Researcher: A tryptophan on a helix stands out at this site on the target, an IS110 family transposase from Actinomycetes, or possibly one domain of it.

The target sequence is: MEIVYPRVAAIDVHKKQVTVAIRTPGERAGQRRQQVRKLPTYHRSLREMAAWLVEQGVTHVAMEATGIYWKPVFHALSETDAGPLRP

The starting minibinder is: MKSNKEIVNEFSKELEKALGKPLSKSLKETFLSMYEEFGGEKGKKLLIHQGTAYLGVKNPDISDEKLNEFAKELKKKWQ

This is the structural model for those sequences.
């Protein structure tokens, strides 16, 4: 069985800001493309972030947070109908 | 029956082994917080998903075989 994770993200969650990094294949073989966005931790901004991750074809997301600040991000990801963002 | 901390510690150690370096305190705290929220099989599935994604972002040269091995080892430990 082959597992391929070509499109992944890591989210660094703080009280008022999230930093989202995605890694996707580049245009040439062997190239990796990285894109980074910083967003406020508002519900609307988190929903826009989730839509962007879906648009980029991200299938797996890791989160790192202090305390419980991962929860609003998790809920925003869960509100999308996109299967790739669900665990 | 293993405690939440024991489950998360086992997960973290397997992830450190696969990553080849220690995890930050905040990352370990995130894993514990997630497992305390969900627990059970759902929580374990979430932790494996988190670890797989983290490895993929932080170790871009990791092979698919190594990623499969990581998930399999955790599932064995948690039987």
């Amino acid at each position: 069985m082959e597992i391929v994770y070509p499109r992944v993200a890591a989210i660094d969650v703080h009280k008022k800001q999230v930093t989202v990094a995605i890694r996707t294949p580049g245009e040439r073989a062997g190239q990796r493309r990285q894109q980074v966005r910083k967003l406020p931790t508002y519900h609307r901004s988190l929903r826009e972030m989730a839509a962007w991750l879906v648009e980029q074809g991200v299938t797996h997301v890791a989160m790192e947070a202090t305390g419980i600040y991962w929860k609003p991000v998790f809920h925003a990801l869960s509100e999308t109908d996109a299967g790739p963002l669900r665990p | 029956m293993k405690s939440n901390k024991e489950i998360v510690n086992e997960f973290s150690k397997e992830l450190e082994k696969a990553l080849g370096k220690p995890l930050s305190k905040s990352l370990k705290e995130t894993f514990l917080s997630m497992y305390e929220e969900f627990g059970g099989e759902k929580g374990k599935k979430l932790l494996i998903h988190q670890g797989t994604a983290y490895l993929g972002v932080k170790n871009p040269d990791i092979s698919d075989e190594k990623l499969n091995e990581f998930a399999k080892e955790l599932k064995k430990k948690w039987q």

How do they meet?

Modeller: All the structures and outcomes here are predicted by computation, and none is measured. Binder helix 2 lays Thr30, Ser33, Met34 and Glu37 against target Trp70, while binder Ser24 and Ser26 hydrogen-bond to target Glu64. Helix 3 crosses the target's strands, and helix 4 meets its N-terminal loop.

Researcher: The first trial mutates the binder with Thr30→Trp. What happens?

Modeller: Predicted affinity falls sharply. Thr30 hydrogen-bonds to the backbone of target Ala65 and sits against target Glu64 and Trp70. With tryptophan, no reliable binding arrangement emerges, perhaps because the indole is too large for that space.

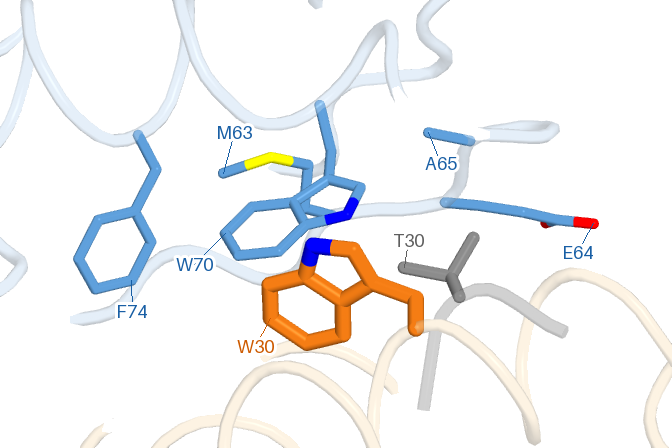
Thr30→Trp, with the old side chain gray, the new one orange, and target residues including Glu64, Ala65 and Trp70 blue. The close-ups each come from a single predicted structure, whose polar contacts are dashed; some don't hold up in repeat predictions, and the text doesn't count them.

Researcher: And Ser33→Asn, a turn further along?

Modeller: It is predicted to be tolerated, with little change. Asparagine still rests on target Trp70 but trades the hydrogen bond to it for one to the backbone of target Gly67, apparently an even exchange. The starting design remains the current lead.

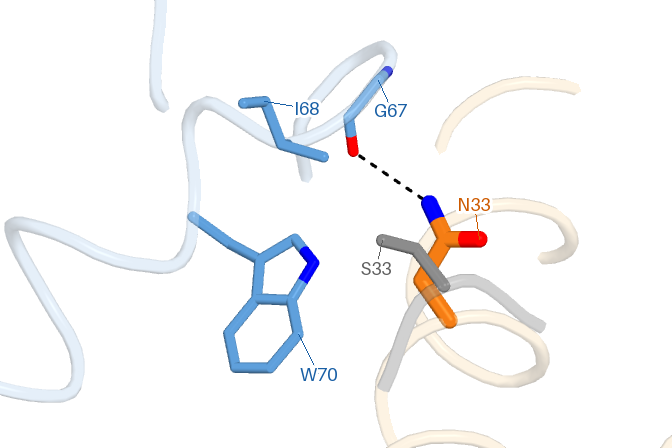
Ser33→Asn beside target Gly67, Ile68 and Trp70.

Researcher: What about Asp64→Phe in helix 4?

Modeller: Predicted affinity rises, and this becomes the current lead. Aspartate touches target Ile3 and Val4. Phenylalanine keeps only the latter contact, but binder Asp61 now reaches target Met1, and binder Leu67 target Val4. This largely nonpolar stretch probably suits a ring better than a charge.

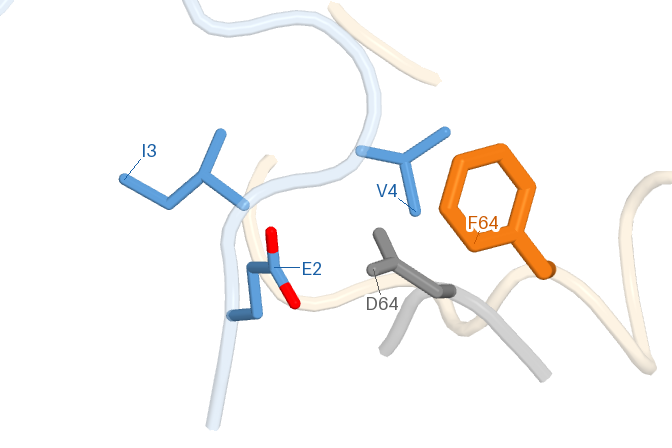
Asp64→Phe near target Glu2, Ile3 and Val4.

Researcher: How does Leu46→Val/Gln50→His fare in helix 3?

Modeller: The pair is disfavored by the calculation and dropped. Valine still touches target Phe74. Histidine also leans on that ring, giving up glutamine's hydrogen bonds to the backbone of target Val61 and Met63. Losing that hold on the strand is a plausible cost, though neither mutation is isolated.

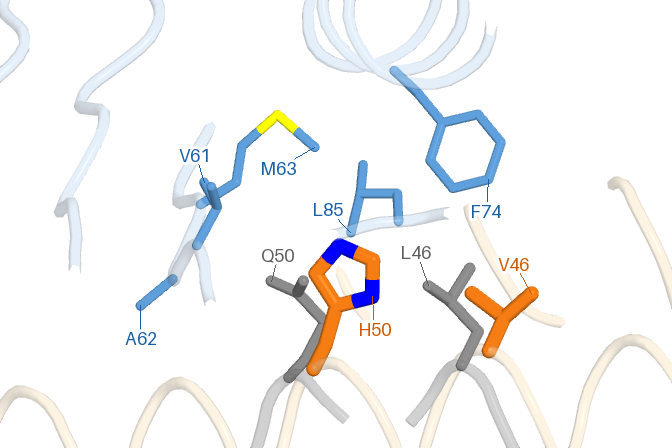
Leu46→Val/Gln50→His with target Val61, Met63 and Phe74.

Researcher: Next is Leu27→Phe/Ser63→Glu, in helix 2 and a loop.

Modeller: This design is predicted to bind more weakly. Phenylalanine adds target Met63 to leucine's contact with target Glu64, while glutamate loses serine's faint touch on target Val4. Binder Glu37 also stops packing against target Lys71. With contacts both gained and lost, the cause is unclear.

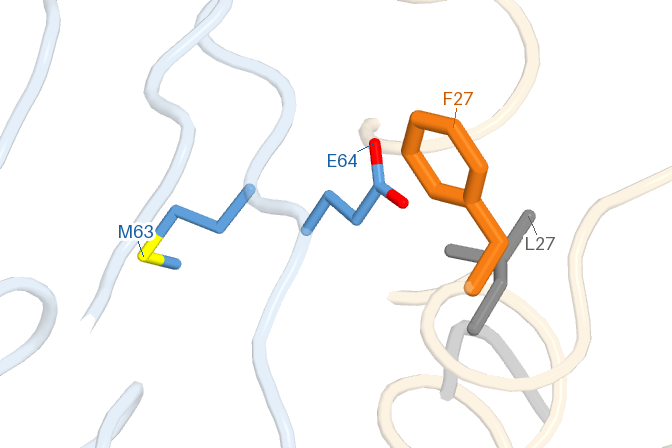
Leu27→Phe beside target Met63 and Glu64.

Researcher: And Leu27→Tyr/Ser33→Val?

Modeller: Predicted affinity decreases, so the current lead stands. Tyrosine likewise reaches target Met63, and valine touches target Trp70 but cannot replace serine's hydrogen bond. Binder Thr30 also loses contact with that tryptophan, so a looser fit around it may contribute.

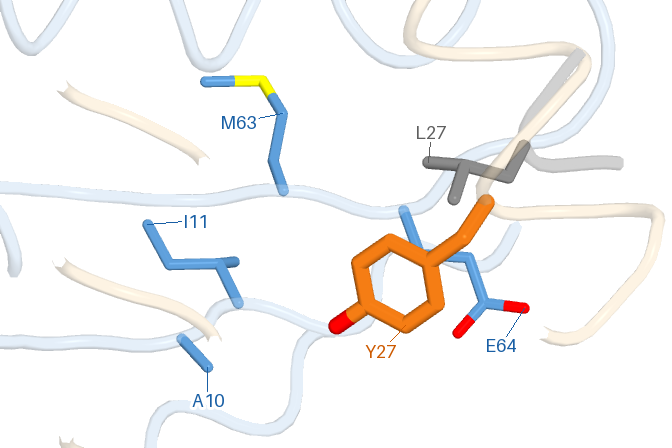
Leu27→Tyr with target Ala10, Ile11, Met63 and Glu64.

Researcher: What does Thr30→Phe/Phe38→Trp do?

Modeller: It is predicted to be severely damaging. In the current lead, Thr30 bonds to the target backbone, and loop residue Phe38 lies against target Trp70 and Phe74. With both enlarged, the binder cannot be placed with confidence. Crowding at position 30 would fit the first trial, but either mutation could be responsible.

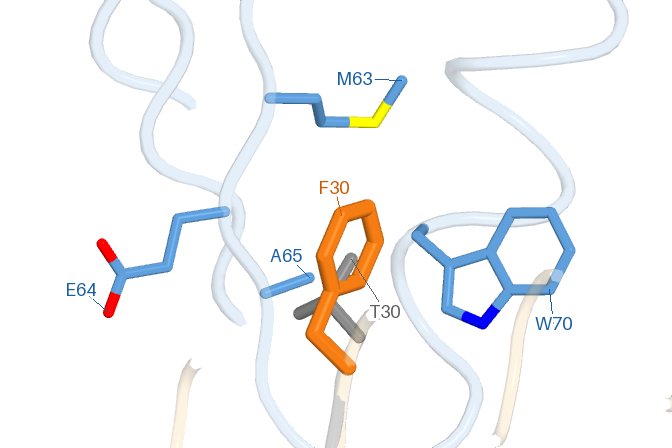
Thr30→Phe among target Met63, Glu64, Ala65 and Trp70.

Researcher: How about Gly39→Pro/Leu46→His?

Modeller: The calculation favors the pair, and both join the current lead. Neither glycine nor proline holds a target contact, though proline may stiffen the loop. Histidine keeps leucine's contact with target Phe74, which binder Met34 now reaches too, while binder Gln50 loses its bond to target Val61. Fuller coverage of the ring may help, but the credit cannot be divided.

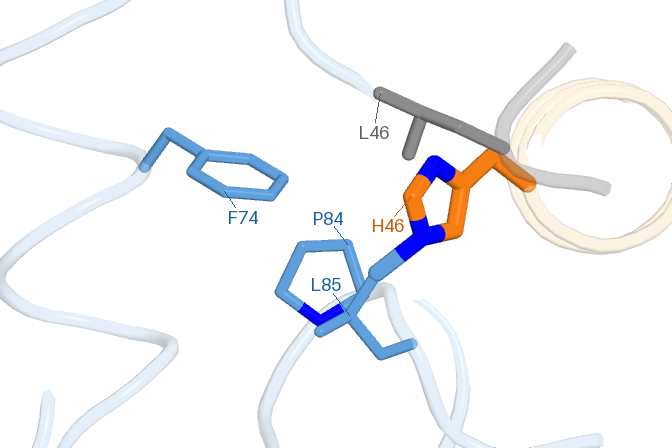
Leu46→His near target Phe74, Pro84 and Leu85.

Researcher: What if Phe64→Asp restores the original residue?

Modeller: Predicted affinity falls steeply, so phenylalanine stays. In the current lead its ring spans target Ile3, Val4, Tyr5 and Pro6, whereas aspartate touches only the valine. Binder Leu67 also loses target Pro6. This supports the inference that the target's loop prefers a broad nonpolar partner.

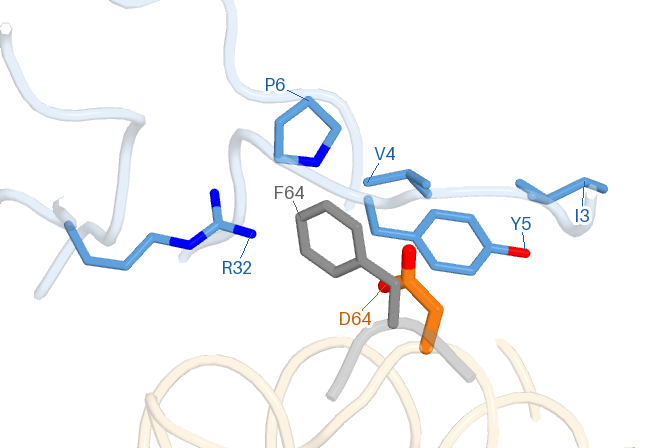
Phe64→Asp with target Ile3, Val4, Tyr5 and Pro6.

Researcher: And His49→Pro in helix 3?

Modeller: It is strongly disfavored by the calculation. Proline still touches target His60, but binder Thr52 loses that residue, and binder Phe64 and Leu67 lose target Pro6. Proline lacks the backbone NH that a helix needs, so a distortion may spread along the interface.

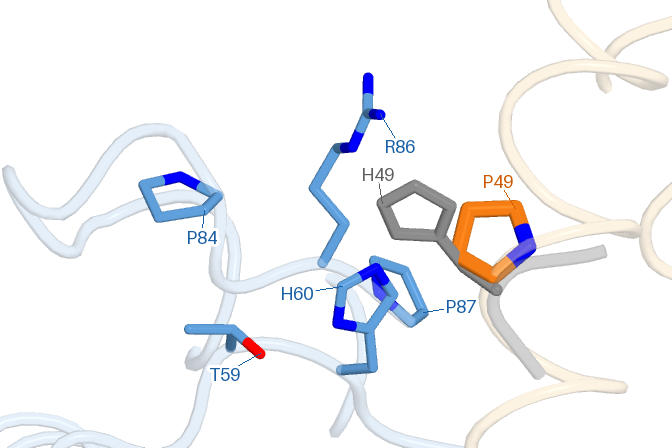
His49→Pro near target His60, Pro84 and Arg86.

Researcher: What comes of Tyr54→Arg/Ile62→Gln?

Modeller: The design is predicted to bind far more weakly. In helix 3, arginine keeps tyrosine's contact with target Ala62 and adds a hydrogen bond to the backbone of target Met63. Loop position 62 only grazes the target either way. However, binder Thr30 loses target Trp70, and binder Met34 loses target Met63 and Phe74, which may outweigh the new polar contacts.

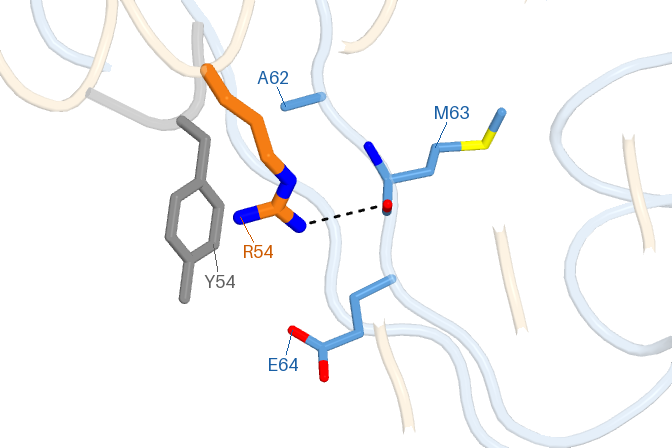
Tyr54→Arg beside target Ala62, Met63 and Glu64.

Researcher: And Gly56→Trp, in the same helix?

Modeller: Predicted affinity decreases greatly. Glycine's backbone hydrogen-bonds to target Arg23, and the mutant yields no dependable complex. The helix probably approaches too closely here to admit an indole.

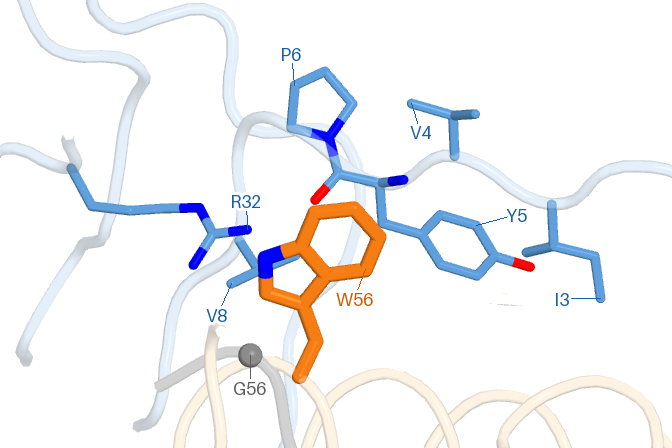
Gly56→Trp among target Tyr5, Pro6, Val8 and Arg32.

Researcher: How does Ser26→Ala/Phe64→Tyr compare?

Modeller: It is predicted to be very damaging, leaving the current lead unchanged. Alanine gives up serine's hydrogen bond to target Glu64. Tyrosine retains only target Val4 from the stretch that phenylalanine covers. This trial alone cannot say which loss matters more.

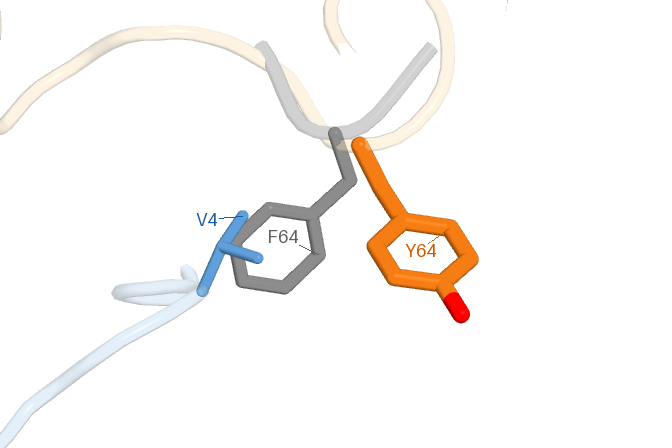
Phe64→Tyr near target Val4, with the old binder laid onto the new pose.

Researcher: What about Phe31→Trp in helix 2?

Modeller: It is predicted to bind more tightly and becomes the current lead. Phenylalanine has no lasting target contact, and tryptophan only brushes target Met63. Elsewhere, binder Gln50 regains its bond to target Val61, binder Thr52 shifts from target His60 to Tyr5, and the backbone of binder Val57 bonds to target Arg23. The benefit may be indirect, through the seating of helix 3.

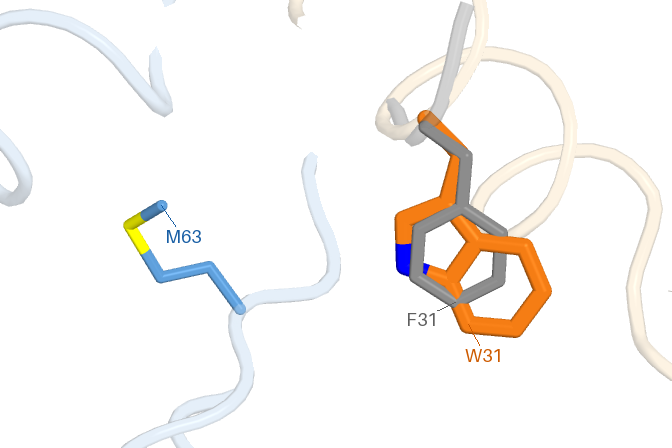
Phe31→Trp beside target Met63.

Researcher: And Ser33→Gln/Glu37→Asp?

Modeller: Predicted affinity falls. Glutamine preserves serine's contacts with target Trp70 and adds a bond to the backbone of target Gly67. Aspartate keeps the salt bridge to target Lys71, but both it and binder Phe38 lose target Trp70. Glutamate's extra length may therefore supply useful packing, although the mutations are not separated.

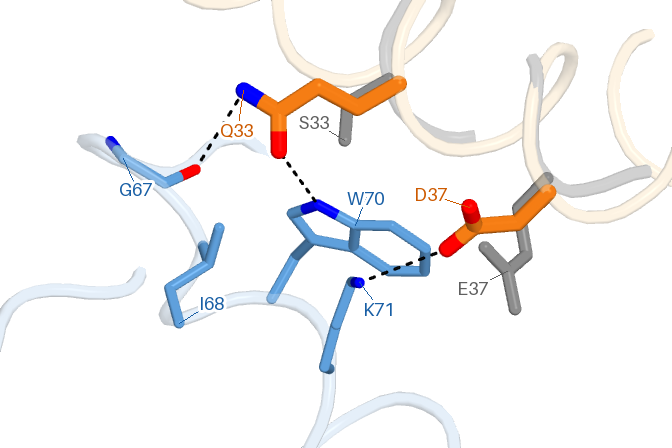
Ser33→Gln/Glu37→Asp with target Gly67, Trp70 and Lys71.

Researcher: What follows from Leu27→Phe/Phe38→Glu?

Modeller: The calculation disfavors it heavily. Position 27 still touches target Glu64, but glutamate abandons the contacts of Phe38 with target Trp70 and Phe74. Binder Met34 and His46 lose target Phe74 as well. A charge seems ill suited to this aromatic patch, though Leu27→Phe may share the blame.

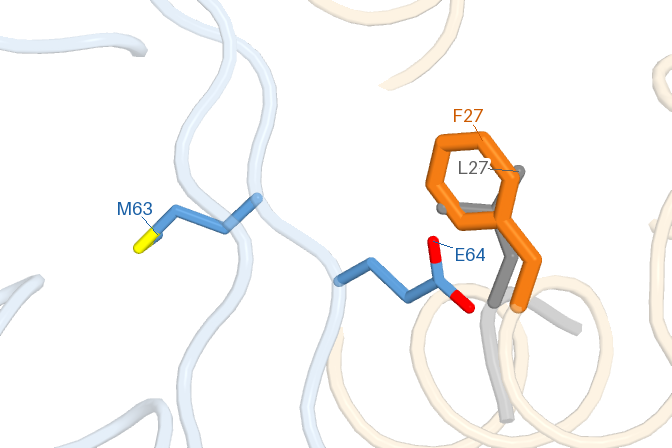
Leu27→Phe against target Met63 and Glu64.

Researcher: And Ser26→Ala by itself?

Modeller: Predicted affinity is essentially unchanged, and the current lead keeps serine. The hydrogen bond to target Glu64 gives way to a glancing contact, so it appears dispensable. That points to Phe64→Tyr as the costly half of the earlier pair, although the current lead has since acquired Trp31.

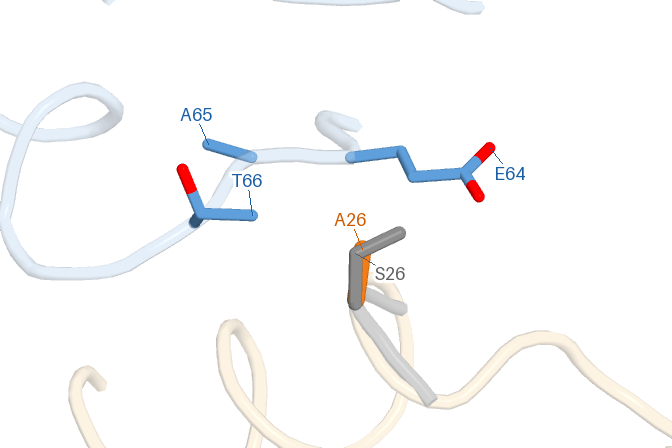
Ser26→Ala near target Glu64, Ala65 and Thr66.

Researcher: What does Leu27→Lys do?

Modeller: It is predicted to be highly damaging. Leucine rests against target Glu64, but despite offering the opposite charge, lysine leaves the binder without a credible docked position. Fit may matter more than charge here, since designs with aromatic replacements also lose ground.

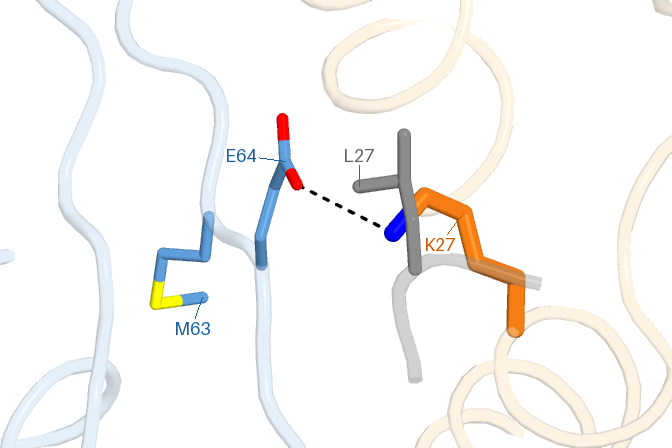
Leu27→Lys beside target Met63 and Glu64.

Researcher: And Phe38→Tyr/Phe64→Tyr?

Modeller: Predicted affinity decreases, and neither is kept. Tyr38 retains target Trp70 and Phe74. Tyr64 keeps target Tyr5, Pro6 and Arg32 but exchanges target Met1 and Ile3 for Val4. The added hydroxyls may be costly to bury, though their separate effects are unknown.

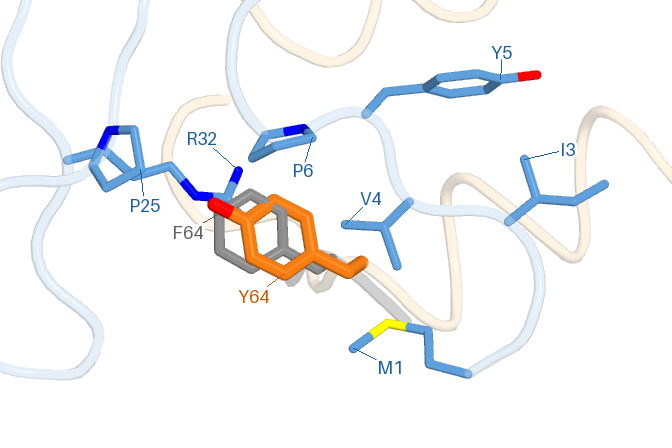
Phe64→Tyr with target Met1, Ile3, Val4, Tyr5, Pro6 and Arg32.

Researcher: Which design comes out best overall?

Modeller: The one carrying Phe31→Trp/Gly39→Pro/Leu46→His/Asp64→Phe. It is predicted to bind far more tightly than the start, with a confidently modelled interface.

Its sequence is: MKSNKEIVNEFSKELEKALGKPLSKSLKETWLSMYEEFPGEKGKKHLIHQGTAYLGVKNPDISFEKLNEFAKELKKKWQ

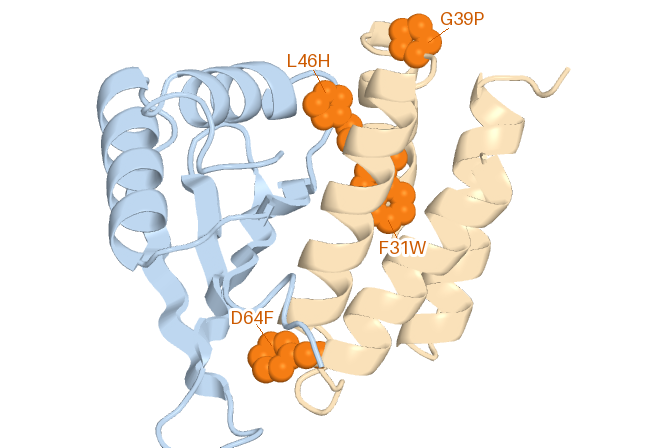
The final complex, with the target pale blue, the binder pale orange, and side chains that differ from the start as orange spheres.

Researcher: So what does this target want from a binder?

Modeller: The predictions favor covering its nonpolar patches. The clearest case is binder Phe64 on the target's N-terminal loop, where aspartate is disfavored and tyrosine probably is too. Around target Trp70 and Phe74, the favored design has a compact Thr30, nonpolar Met34 and Phe38, and a Glu37 that both packs there and pairs with target Lys71. Between the patches, binder Leu27 rests on target Glu64, and binder Gln50 bonds to the strand's backbone. Binder Trp31 is favored despite little direct contact, while Pro39 and His46 are supported only as a pair. Binder position 26 tolerates alanine, and position 33 asparagine.

On the binder, the predictions argue against bulky rings at 30 or 56, proline at 49, lysine at 27 and, less certainly, aromatics at 27 or a charge at 38. They also suggest that an extra hydrogen bond is a poor trade for lost packing on the target's aromatic rings.